# Designing a minibinder for archaeal ribosomal protein eL20

An aspartate on a strand of the target offers a binder both its side chain and its backbone for hydrogen bonding. Nearby lie hydrophobic side chains from that strand and a neighboring helix, bordered by charged residues. The target is the large ribosomal subunit protein eL20 from Archaea, and the starting design is a 72-residue minibinder that meets it with two helices and the loop between them.

Target sequence: MKAFRASGTFRSGKRDQPFSVDIVATNQEDALERVMSNFGSKHRVRRRFVLVDEISEIDPSESSSPSVVAHFGKSTNIVNKPNNSEEE

Starting binder: SPFPSEEEALAELRERILFYVGRGNTSEPSANALALQLRMEGFTAEMVRKVREQFPEEDREFVQRIIERLAQ

This is the structural model for those sequences.
Amino acid sequence: MKAFRASGTFRSGKRDQPFSVDIVATNQEDALERVMSNFGSKHRVRRRFVLVDEISEIDPSESSSPSVVAHFGKSTNIVNKPNNSEEE
Amino acid sequence: SPFPSEEEALAELRERILFYVGRGNTSEPSANALALQLRMEGFTAEMVRKVREQFPEEDREFVQRIIERLAQ
Repeated sequence: MKAFRASGTFRSGKRDQPFSVDIVATNQEDALERVMSNFGSKHRVRRRFVLVDEISEIDPSESSSPSVVAHFGKSTNIVNKPNNSEEE
Repeated sequence: SPFPSEEEALAELRERILFYVGRGNTSEPSANALALQLRMEGFTAEMVRKVREQFPEEDREFVQRIIERLAQ
């Protein structure tokens, strides 16, 4: 699992609102699908009304998002381990 | 396709691209993100080529980048 940051604009009612969200996903396509699904379930925003400006992988330590923090933890004891990919 | 006709699908595709260009969100990352969304929804490079002519010259580079990403 990796951390991604997606940013852009969504239209809700007659307003356009900026967004920036951090999400845990396996790859960029998975991250985009999770972002689009979250807008549908949380904001009741159809996919046609979500404009994604950028989506990229980030260092999980740069995120304060609860889901990223919960998944990766804020453990400093992982620094010396080999490359660890958590697969889900 | 969730649309009854190709004409309706192309109209939706045009509106999707207009949302980006109308807000000036025409960077390469934006084109990549939109192309990925369009692929996931079943739109094709051929369909984007059909709507490209409806865009002014200043927006056609962005539309072309979408086509190129979908054709990969």

Every structure and binding outcome described here is computed rather than measured. All replacements are in the binder.

## 1. E12->L + F19->M

Applied to the starting binder, E12->L + F19->M is predicted to be neutral for binding. In helix 1, L12 gives up the salt bridge to target R48, while M19 keeps the contact with target L51 but loses R11 and F49. These lost interactions appear dispensable here, but with nothing gained, the starting design stays.

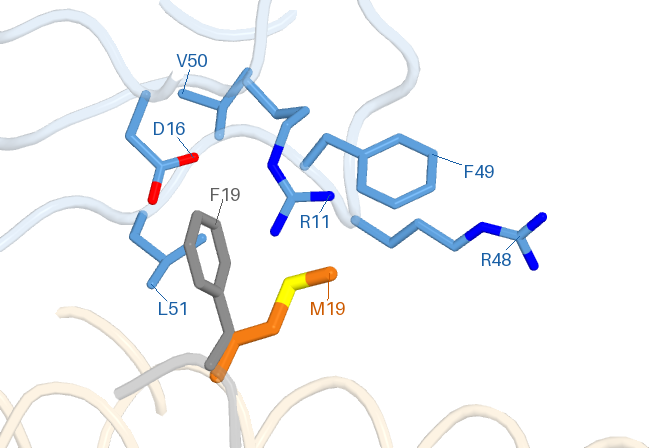
F19->M beside target R11, F49 and L51, with the old side chain gray, the new one orange and target residues blue. Each close-up shows one of several predicted models, with close polar atoms joined by dashes; the description keeps to bonds found in a majority of the models.

## 2. L36->Y + E41->F

With L36->Y + E41->F, predicted binding deteriorates. In helix 2, L36 originally rests against target E29 and L32, while E41 only grazes target R47. The variant cannot be placed reliably, so its contacts are unknown; the aromatic rings may be too bulky.

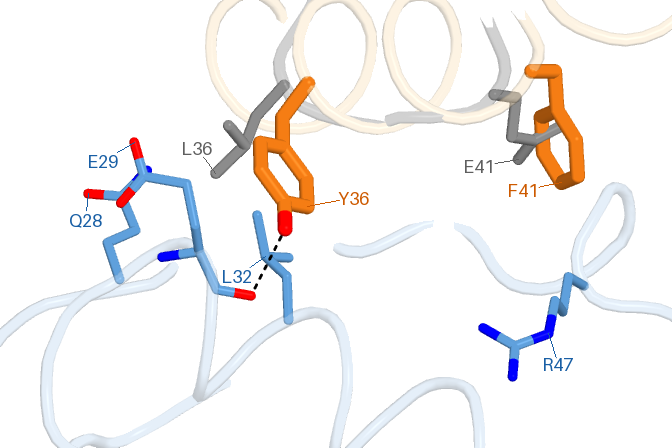
L36->Y + E41->F near target Q28, E29, L32 and R47.

## 3. Y20->F + R23->D

Against the best design so far, Y20->F + R23->D gives weaker predicted binding and an uncertain pose. In helix 1, Y20 lies against target L51 and V52 and hydrogen-bonds to the V52 backbone, while R23 forms a salt bridge with target D16. Phenylalanine lacks the hydroxyl and aspartate reverses the charge, so either could be responsible.

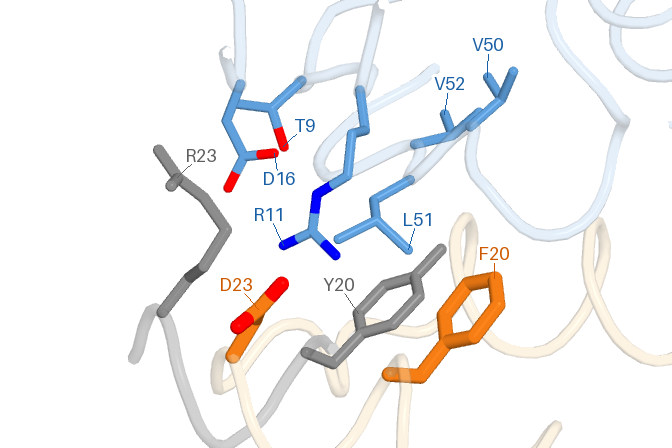
Y20->F + R23->D near target D16, L51 and V52.

## 4. A33->E + L36->S

A33->E + L36->S is predicted to be detrimental to binding. The original helix 2 residues cover hydrophobic surface, A33 on target V52 and L36 on target L32. No dependable pose emerges, but a charged glutamate and a small polar serine plausibly suit this patch poorly.

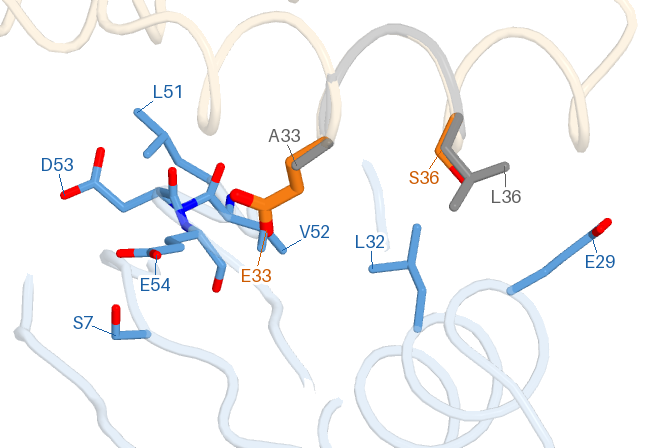
A33->E + L36->S laid onto the earlier design's pose, near target E29, L32 and V52.

## 5. N25->D + L36->E

For N25->D + L36->E, computed binding deteriorates, and the binder's placement is unresolved. Loop residue N25 originally hydrogen-bonds to target D53, and L36 touches target E29. Each replacement would put an acid beside an acid, making repulsion a reasonable explanation.

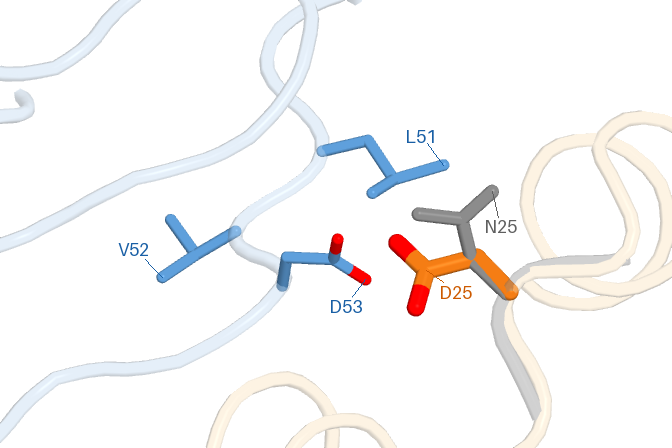
N25->D laid onto the earlier design's pose, beside target L51, V52 and D53.

## 6. E12->F + P29->Y

Compared with the best design so far, E12->F + P29->Y is modelled as weaker, with no clear binding mode. F12 cannot form the salt bridge to target R48, and tyrosine replaces a compact helix 2 proline lying against target E54. Since variant 1 tolerates losing that bridge, added bulk seems the likelier cause.

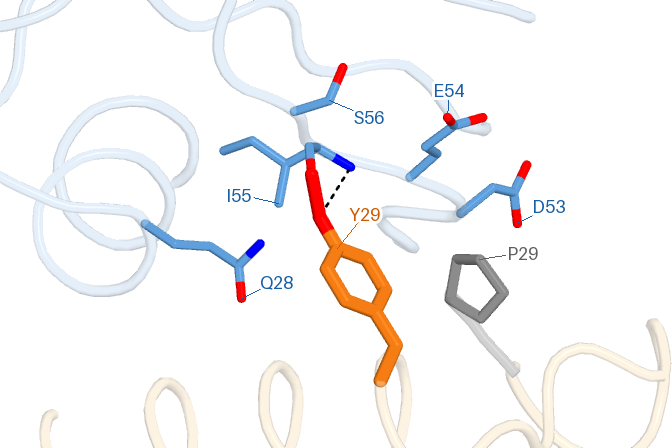
P29->Y near target D53, E54 and I55.

## 7. F19->R + P29->S

Applied to this binder, F19->R + P29->S is predicted to be beneficial. R19 retains contact with target F49 and L51, though it loses target R11 and approaches the like charge of target R48. S29 exchanges proline's contact with target E54 for a hydrogen bond to the target D53 backbone. That bond may drive the gain, but neither replacement is tested alone. Both are carried forward.

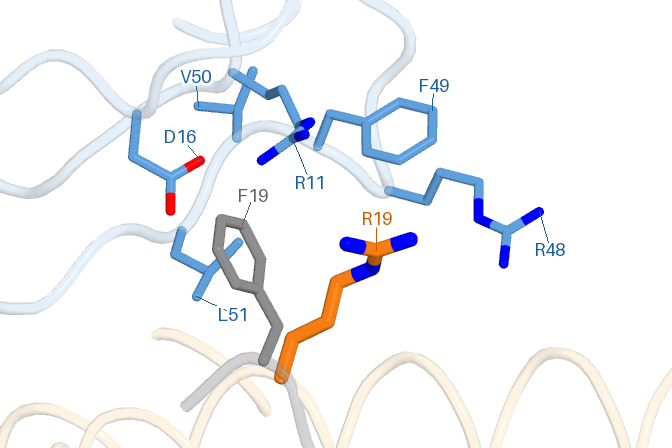
F19->R among target R11, R48, F49 and L51.

## 8. E12->W + S29->H

With E12->W + S29->H, predicted binding deteriorates sharply. Tryptophan removes the charge that pairs with target R48, and histidine replaces the serine bonded to the target D53 backbone. The new contacts cannot be established, but as in variant 6, rings at these positions may be hard to accommodate.

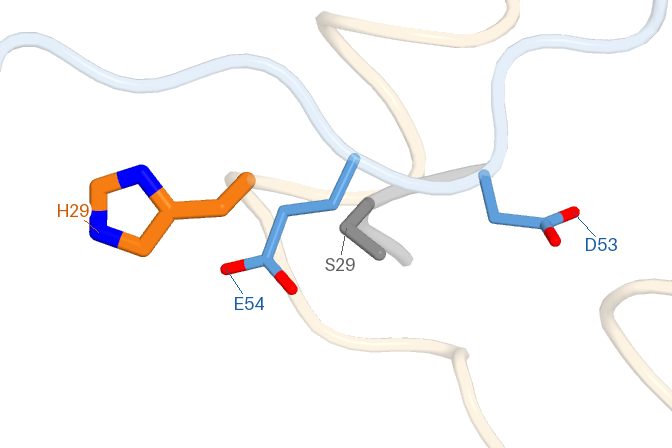
S29->H beside target D53 and E54.

## 9. E12->D + M40->F

Against the best design so far, E12->D + M40->F is predicted to bind far more weakly, without a settled pose. Aspartate keeps the charge but has less reach toward target R48. In helix 2, flexible M40 fits against target E29, L32 and E33, where a rigid ring may not.

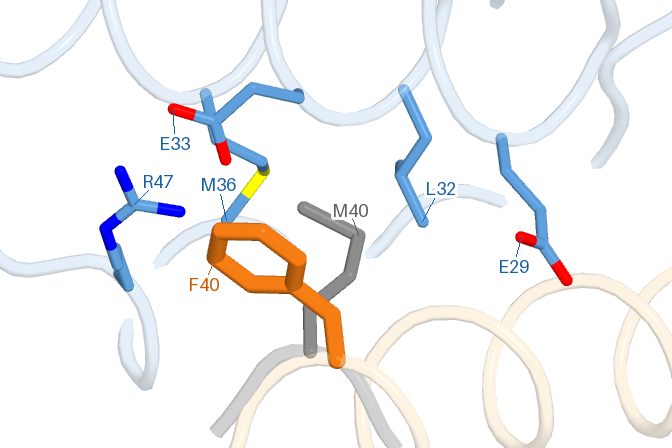
M40->F near target E29, L32 and E33.

## 10. R23->Y + L36->I

R23->Y + L36->I is predicted to harm binding. Y23 touches target T9, D16 and L51, but makes a hydrogen bond to D16 in place of the salt bridge. I36 keeps target Q28 and L32 and adds E29, while binder S30 gains a hydrogen bond to the target D53 backbone. Losing the charge pair may outweigh these additions.

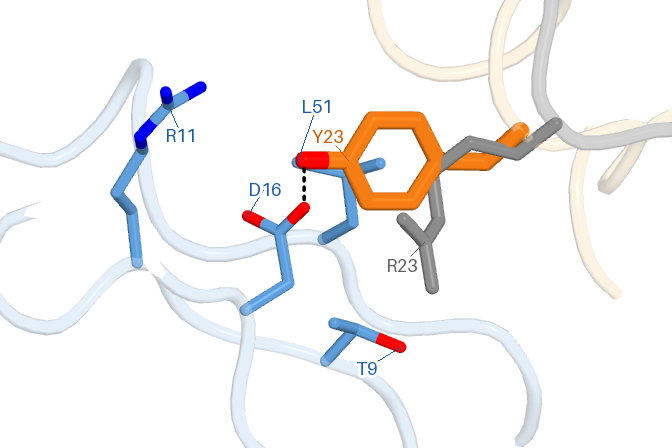
R23->Y beside target T9, D16 and L51.

## 11. R19->F + S29->F

For R19->F + S29->F, modelled binding deteriorates. F19 contacts target R11, F49, V50 and L51, F29 spreads over target D53, E54 and I55, and binder R23 gains a hydrogen bond to target T9. However, serine's bond to the target backbone disappears, and binder A33 loses contact with target V52. The extra packing may come at the cost of seating helix 2 closely.

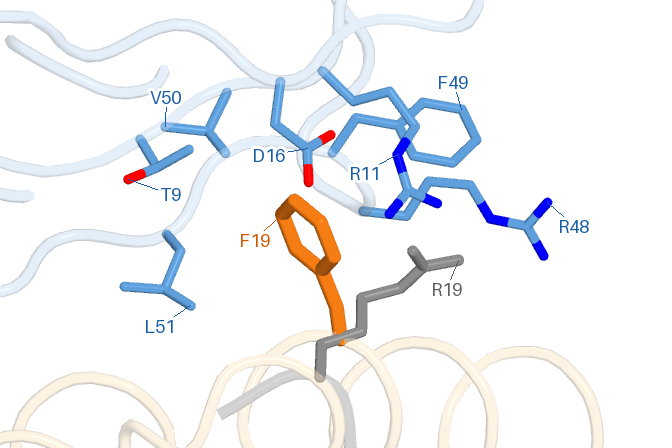
R19->F among target R11, F49, V50 and L51.

## 12. E12->K + L36->I

Relative to the best design so far, E12->K + L36->I is computed to be far weaker, and its pose is unreliable. Lysine would face target R48 with a like charge where glutamate forms a salt bridge. Because I36 preserves leucine's contacts with target Q28 and L32 in variant 10, suspicion falls mainly on the charge reversal.

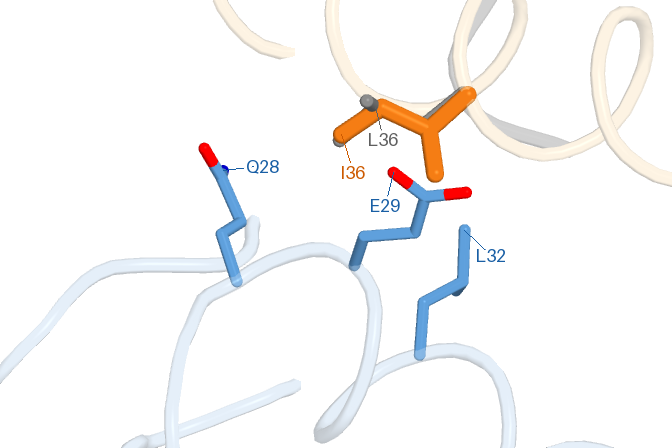
L36->I beside target Q28, E29 and L32.

## 13. R16->Y + N32->R

R16->Y + N32->R is predicted to be highly detrimental. In helix 1, R16 lies against target R48, while N32 in helix 2 only brushes target Q28. Without a trustworthy pose, losing the flexible arginine at position 16 cannot be separated from adding bulk and charge at 32.

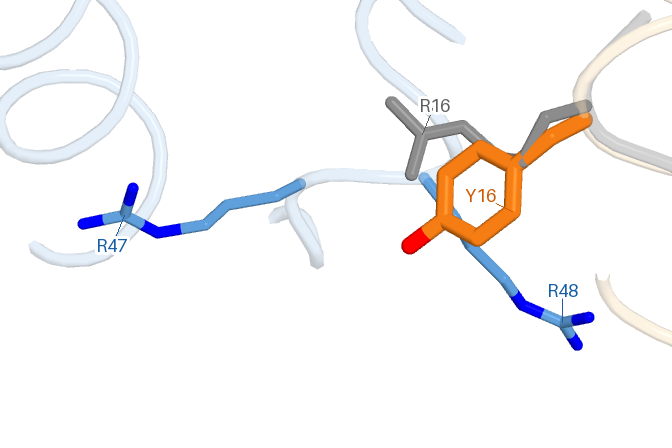
R16->Y beside target R47 and R48.

## 14. R16->S + E41->D

With R16->S + E41->D, predicted binding deteriorates greatly, leaving the placement uncertain. Both side chains become shorter, at position 16 beside target R48 and at 41 near target R47. Since E41 makes little contact, this variant and the previous one suggest that binder R16 matters.

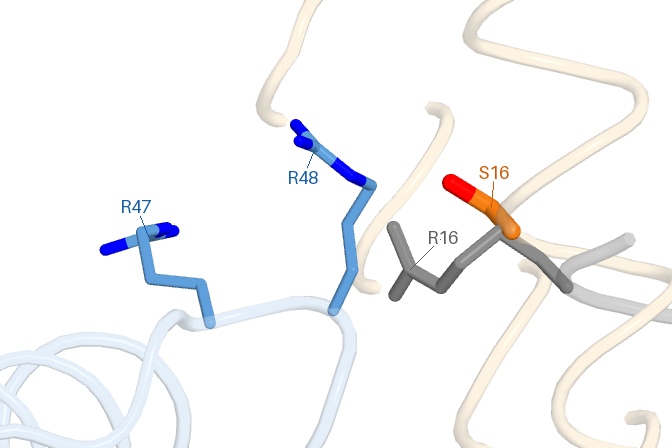
R16->S beside target R47 and R48.

## 15. N25->M + Q37->Y

Against the best design so far, N25->M + Q37->Y gives far stronger predicted binding. M25 trades the loop's hydrogen bond to target D53 for packing across target L51 and D53. In helix 2, Y37 keeps glutamine's contact with target M36 but loses L32. Elsewhere, binder R19 leaves target F49, and binder R16 switches from packing against target R48 to hydrogen bonding with the backbone of target R47, R48 and V50. Better hydrophobic cover and these new bonds could both contribute, and neither replacement can be credited alone. Both are kept.

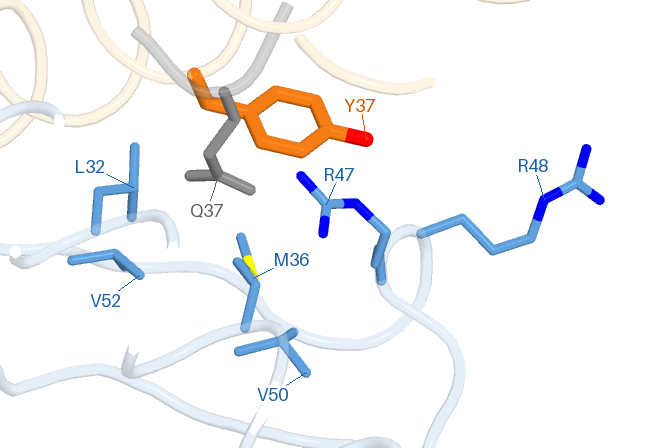
Q37->Y near target L32, M36 and R47.

## 16. L18->G + R23->K

Applied to this binder, L18->G + R23->K is predicted to benefit binding. K23 preserves the salt bridge to target D16 and the contact with target L51, and also packs against D16. Position 18 in helix 1 makes no persistent target contact before or after, so the contacts explain little of the gain. Both replacements are kept.

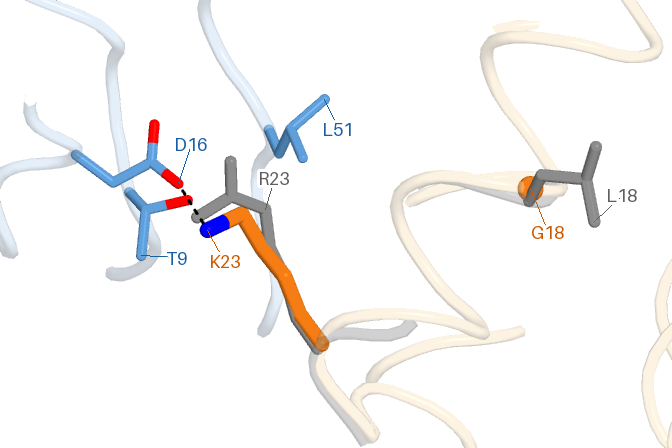
L18->G + R23->K with target T9, D16 and L51.

## The final design and what the target favors

Variant 16 is the overall best, with a confidently modelled interface and far stronger predicted binding than the start. It carries L18->G + F19->R + R23->K + N25->M + P29->S + Q37->Y.

Final binder: SPFPSEEEALAELRERIGRYVGKGMTSESSANALALYLRMEGFTAEMVRKVREQFPEEDREFVQRIIERLAQ

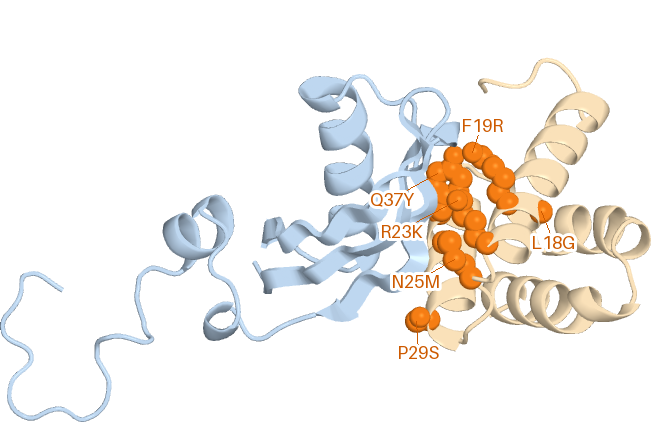
The final complex, with the target pale blue, the binder pale orange and side chains that differ from the start as orange spheres.

The predictions favor a binder that hydrogen-bonds to the target's backbone. From helix 1, the long side chains of R16, R19 and Y20 reach the stretch from target R48 to V52; from helix 2, the small S29 and S30 engage target D53. They also favor hydrophobic cover, with binder Y20 and M25 on target L51, a small A33 on target V52, L36 and M40 on target L32, and Y37 on target M36. Complementary charges border this core, pairing binder K23 with target D16, E12 with target R48, and E41 with target R47.

Because the replacements come in pairs, the cautions are inferences. The predictions disfavor acids at binder positions 23, 25, 33 and 36, lysine at 12, loss of arginine at 16, and aromatic rings at 12, 29, 36 and 40.